Client: Which surface does the binder cover on this DUF1788 domain-containing protein from Salinibacter?

Target: MLDDLFPILADPDFQKPGSGLMSFPAYVYVYPPDEEYAFREALPQLQERLRRPNVGQNSLAVNIYDALVEHLEEKTLGGRPLLDRILEQEEQDPEKVDRQVKRHARSEEFVEQVASRFSAFAQEEGGLDRSYVFVHGWGEVHPYLRASQFLDLMEPHLRGYKVVLFYPGTYDNGEFRLFGELSSGNVYRASCLNERLEA

Starting minibinder: MSEEKKELRKRLKELEKEAAKYVKENAKDKEEAEEGLINVLRFFGAVKLLDPEKMKKILDNPEKFIKLPSNYKYSLAGLLAIRKL

Modelled complex:
């Protein structure tokens, strides 16, 4: 799995900043939802292949659901982790908890924290201009944050590196469908890498 | 990370695989299997944040935690179940 993606990401012509006059360097790779565990085993192998000296590409893999949960755990309210307060409320008022988690997942504070991780990673790699950020976990984070919302929120923060969203579902006519059925909205600014494999 | 926590995470990863297998064997169709797999991923994703004592409680009751995660439709409902340990 992902072996067909490696030649695209390893291509020096694909890696060039401003290849095309793109202001938003985001891409999507879709995979069958029932291959989620095979995907999770393949991603570190892809990262290892890319960083071999003959390719020289560094990458950061982020599970966006894990990032959200960590954010809620690190954030405090009244001296307690926000996650703890949310979990105490969920049995009594699950609709309130749903709204709170959605609000935090879609907040500038969360987005800036994620963007800061990406920027710190890209700068730490010595300015090679060959940095990828791989974002996955879109099934896990649903319904709190959609991929289209993430791209909209992240757009002003992305600089220099390329972002690839690994998405369990389909992408057709600019529309992402989680597990083939749950629309994420129409976000034209992301290019589907699977279409390059068919050409 | 301590050797104890590494070993507990390894055992939890094996339990997660068994829960995913349970979903595939018991779902009535592909759609139910995919939804159940999301719930398994959400539950065990949250377990990674637990201290070792709570990880041990999950591992001490494997039959429960093979079957339970597939029924959590929302990720924080799964976290609530963990916190009740």
């Amino acid at each position: 799995m992902l072996d067909d993606l490696f030649p695209i990401l390893a291509d020096p012509d694909f890696q060039k900043p401003g290849s095309g006059l793109m202001s938003f360097p985001a891409y999507v790779y879709v995979y069958p939802p029932d291959e989620e565990y095979a995907f999770r085993e393949a991603l570190p192998q892809l990262q290892e292949r890319l960083r071999r000296p003959n390719v020289g590409q560094n990458s950061l893999a982020v599970n966006i659901y894990d990032a959200l949960v960590e954010h809620l755990e690190e954030k405090t309210l009244g001296g307690r982790p926000l996650l703890d307060r949310i979990l105490e409320q969920e049995e009594q008022d699950p609709e309130k908890v749903d709204r709170q988690v959605k609000r935090h997942a879609r907040s500038e504070e969360f987005v800036e924290q994620v963007a800061s991780r990406f920027s710190a990673f890209a700068q730490e790699e010595g300015g090679l201009d060959r940095s990828y950020v791989f974002v996955h976990g879109w099934g896990e984070v649903h319904p709190y944050l959609r991929a289209s919302q993430f791209l909209d929120l992240m757009e002003p923060h992305l600089r220099g590196y390329k972002v690839v969203l690994f998405y369990p579902g389909t992408y057709d006519n600019g529309e992402f469908r989680l597990f083939g059925e749950l629309s994420s909205g129409n976000v034209y600014r992301a290019s589907c890498l699977n279409e390059r494999l068919e050409a | 990370m301590s050797e104890e926590k590494k070993e507990l995470r390894k055992r939890l990863k094996e339990l997660e695989k068994e829960a995913a297998k349970y979903v595939k064997e018991n779902a009535k169709d592909k759609e139910e299997a995919e939804e159940g797999l999301i719930n398994v991923l959400r539950f065990f994703g949250a377990v990674k944040l637990l201290d070792p004592e709570k990880m041990k409680k999950i591992l001490d009751n494997p039959e429960k935690f093979i079957k339970l995660p597939s029924n959590y439709k929302y990720s924080l409902a799964g976290l609530l179940a963990i916190r009740k340990l």

Consultant: A patch of helices and loops where acidic side chains mix with aromatic and aliphatic ones. The binder meets it with helices 1, 2 and 5. All structures and binding changes here are computed, not measured.

Client: Each round compares swaps in the binder with the baseline, the best design so far. R42, in helix 2, hydrogen-bonds to the backbone of target E140 and H142; S75, in helix 5, grazes target Y65 and Y144. Is R42→Y/S75→W stronger, weaker or unchanged?

Consultant: Predicted weaker, with no reliable pose. Losing arginine's backbone bonds could explain it, as could tryptophan's bulk.

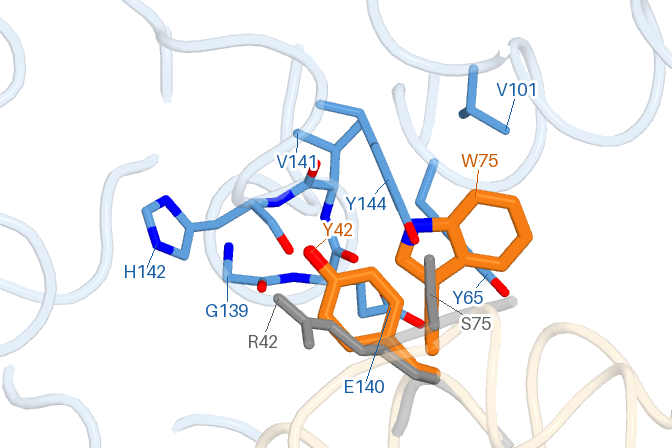
R42→Y/S75→W overlaid on the baseline pose, with old side chains gray, new ones orange and target residues, including Y65, E140 and H142, blue. These views use one predicted model apiece and draw its polar contacts as dashes; the text goes by what most predictions agree on, which may be fewer bonds.

Client: In helix 5, L76 brushes target L87 and V101, among others, while R83 forms a salt bridge with target D84. Would I regret ordering L76→F/R83→N?

Consultant: Probably; predicted binding gets worse. The new contacts are uncertain, but neutral asparagine cannot keep that salt bridge.

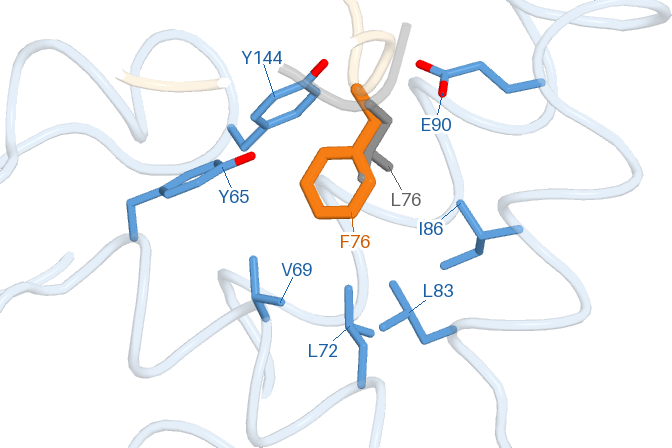
L76→F with target Y65, L83 and Y144.

Client: A20, in helix 1, rests against target Y37; Y74, in helix 5, has no consistent partner. What happens with A20→L/Y74→P?

Consultant: Modelled binding deteriorates sharply, leaving the placement unclear. Leucine may crowd the target's ring, or proline may disrupt helix 5.

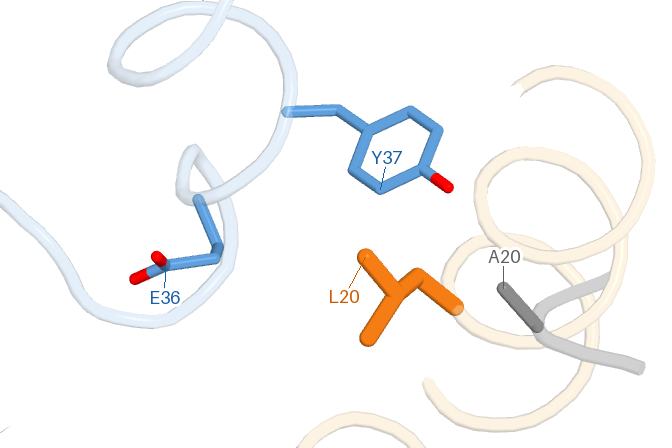
A20→L with target E36 and Y37.

Client: L41, in helix 2, sits against target E36, Y37 and E140. Does L41→N/L76→R, which also replaces that lightly touching helix 5 leucine, gain or lose affinity?

Consultant: It loses predicted affinity. No dependable pose emerges, though making both leucines polar plausibly sacrifices hydrophobic packing.

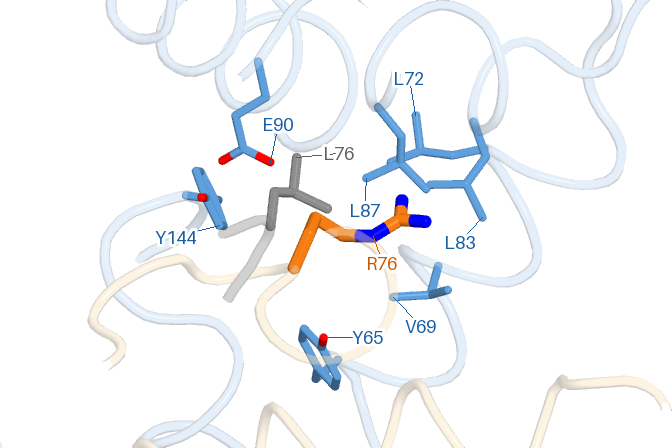
L76→R overlaid on the baseline pose, with target Y65, L87 and E90.

Client: In helix 2, E34 skims target P33, D34 and F179; K48 pairs with target D66 but lies near the target's positive R40. Does E34→K/K48→R strengthen or weaken the complex?

Consultant: It greatly weakens the modelled complex. The geometry is unresolved, and the old contacts offer no clear explanation.

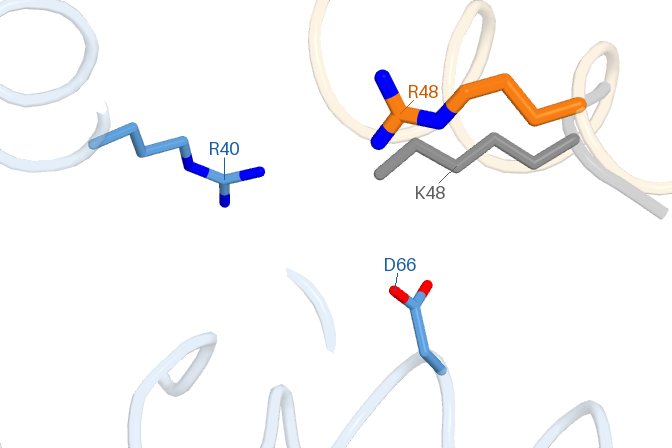
K48→R overlaid on the baseline pose, with target R40 and D66.

Client: L80, in helix 5, leans on target E91, as binder L41 does on target Y37. Which way does binding move with L41→N/L80→H?

Consultant: Downward, in the prediction, without a trustworthy pose. The recurring asparagine is a suspect, but histidine could contribute.

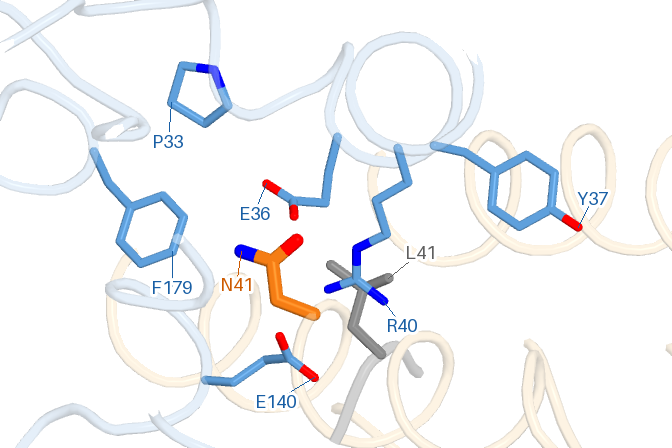
L41→N with target E36, Y37 and E140.

Client: E16, in helix 1, hydrogen-bonds to target Y37, whereas binder L76 makes only glancing contacts. Where does E16→T/L76→S fall: stronger, weaker or unchanged?

Consultant: Predicted far weaker. Its placement is uncertain; the shorter side chains may give up both the hydrogen bond and nonpolar surface.

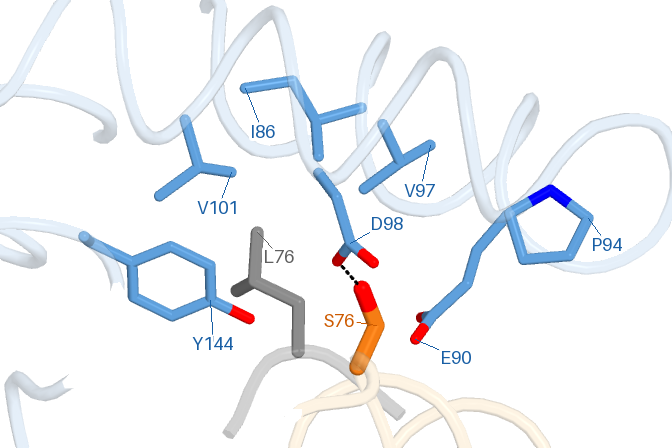
L76→S with target I86, V97 and V101.

Client: Would I regret Y74→F/L76→Y, changing the binder's unengaged tyrosine and its leucine near target V101?

Consultant: Probably; computed binding worsens. With sparse old contacts and no reliable new pose, the cause stays open.

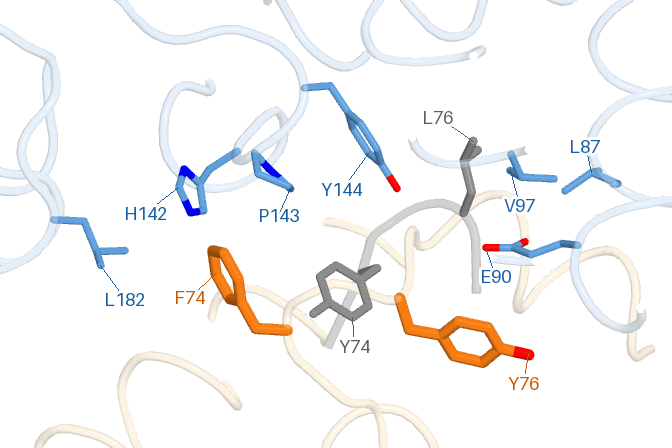
Y74→F/L76→Y overlaid on the baseline pose, with target L87, E90 and Y144.

Client: Binder A20 and L41 both touch target Y37. What happens with A20→E/L41→I?

Consultant: Binding is expected to deteriorate badly. No arrangement is convincing, but added charge or altered branching could spoil the fit around that ring.

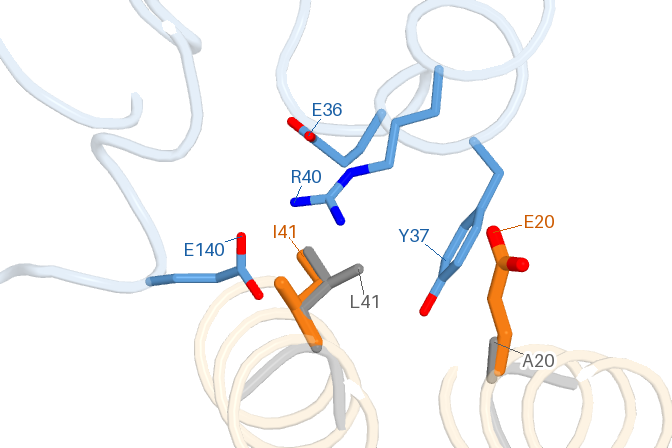
A20→E/L41→I overlaid on the baseline pose, with target Y37, R40 and E140.

Client: Binder L37, in helix 2, only just reaches target Y37; binder R83 pairs with target D84 and touches target L87. Does L37→I/R83→K gain or lose affinity?

Consultant: It gains substantially in predicted affinity and becomes the baseline. The pose shifts: binder I37 nestles against target D34 and Y37, while binder K83 merely grazes target E90. Binder R9 and K30 gain salt bridges to target E73 and D34, respectively. Isoleucine's shape may favor this seating, or releasing the old arginine contact may permit it; neither swap earns sole credit.

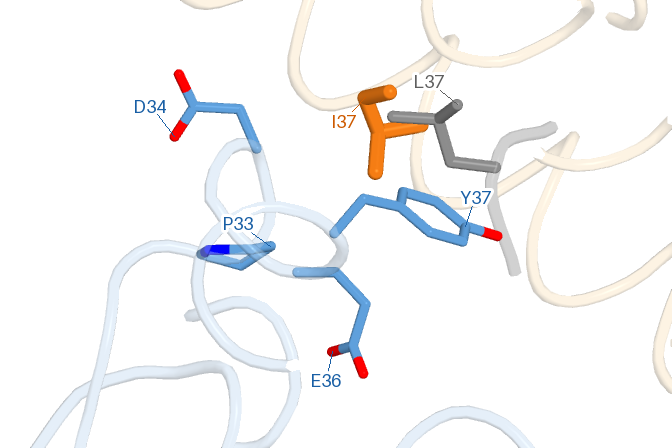
L37→I with target P33, D34 and Y37.

Client: Binder E34 now touches target P33, near the like-charged D34, and binder L76 meets target D98 and P143. Does E34→P/L76→I strengthen or weaken the complex?

Consultant: It weakens it greatly in the prediction. The binder shifts, bringing its P34 onto target F179 and its I76 onto target V101, and loses its salt bridges to target E73 and D34. Proline may distort helix 2, though isoleucine could also matter.

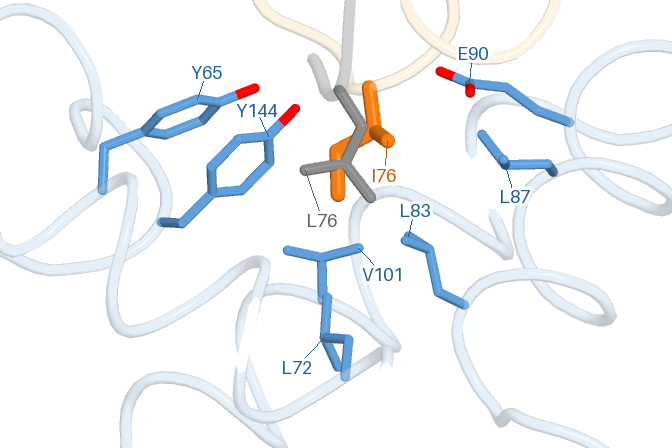
L76→I with target L87, V101 and Y144, the old binder overlaid on the new pose.

Client: Binder L41 covers target E36, G139 and E140; binder Y74 now lies against target F179, E181 and L182. Which way does L41→N/Y74→W move binding?

Consultant: Steeply downward, as modelled. In a shifted pose, binder N41 hydrogen-bonds to target Y37 and binder W74 meets target E90 and P94. The same salt bridges disappear, suggesting that a new hydrogen bond cannot repay the lost seating.

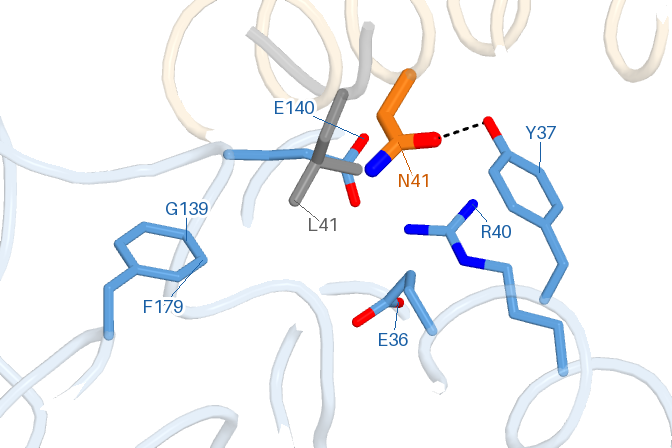
L41→N with target Y37, R40 and E140.

Client: K5, in helix 1, pairs with target E73; V47, in helix 2, makes no lasting target contact. Is K5→R/V47→A stronger, weaker or unchanged?

Consultant: Predicted stronger, so both swaps join the baseline. Binder R5 bridges target E73 and D84 and rests on target L83, while binder R42 gains a backbone hydrogen bond to target E140. Arginine's broad charged group plausibly suits the paired acids. Binder A47 remains unengaged, but an indirect contribution is possible.

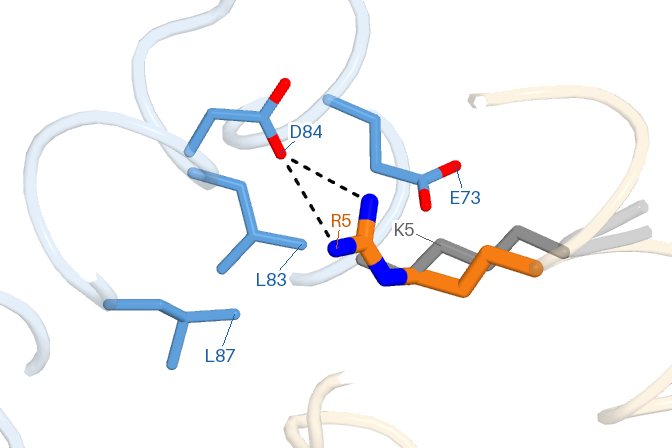
K5→R with target E73, L83 and D84, the old binder overlaid on the new pose.

Client: R9, in helix 1, also pairs with target E73; Y72, in helix 5, has no regular partner. Would I regret R9→Y/Y72→K?

Consultant: Probably; expected binding gets much worse. Neither new residue holds a target contact, the pose moves, and binder R5 and K30 lose their salt bridges. Removing the arginine may unseat helix 1.

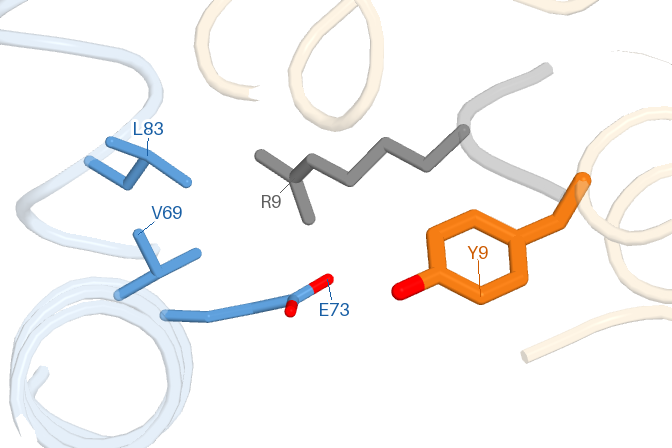
R9→Y with target V69, E73 and L83.

Client: Binder R5 holds target E73 and D84, while binder L41 contacts target E36, G139, E140 and F179. What happens with R5→E/L41→V?

Consultant: Predicted binding deteriorates severely. The binder shifts, neither replacement keeps a steady contact, and its R9 loses target E73. Glutamate probably repels the acids, and valine may be too short to fill leucine's place.

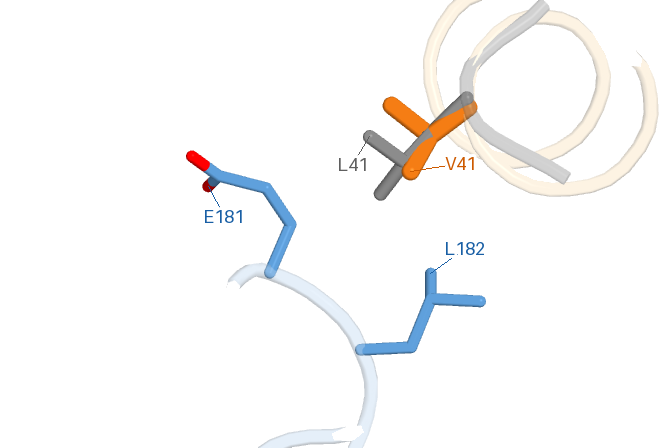
L41→V with target E181 and L182, the old binder overlaid on the new pose.

Client: Which design ranks best overall?

Consultant: The one carrying K5→R/L37→I/V47→A/R83→K, with a confidently modelled interface and far better predicted binding than the start.

Its sequence: MSEERKELRKRLKELEKEAAKYVKENAKDKEEAEEGIINVLRFFGAAKLLDPEKMKKILDNPEKFIKLPSNYKYSLAGLLAIKKL

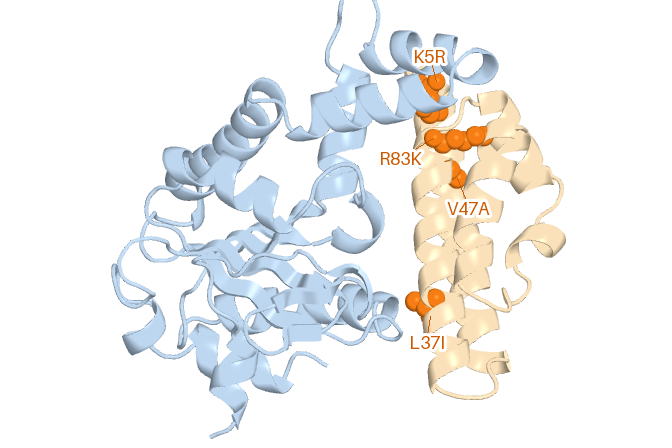
The whole final complex, target pale blue and binder pale orange, with side chains that differ from the start as orange spheres.

Client: What does this target want from a binder?

Consultant: The predictions favor positive side chains facing its acids: binder R5 and R9 at target E73, with R5 also reaching target D84; binder K30 at target D34; binder K48 at target D66 and E140; and binder K83, in the final pose, at target D98.

They also favor closely fitted nonpolar residues: binder A20, I37 and V40 around target Y37, and binder I38 and L41 against target F179. Hydrogen bonds run from binder E16 to target Y37, and from binder R42 to the target backbone at G139, E140 and H142.

On the binder, avoid helical prolines, loss of positive charge at 5, 9 or 42, larger residues at 20, and replacements for L41 or L76. Every variant with such a change ranks lower, although the swaps come in pairs, so each single-position preference remains an inference.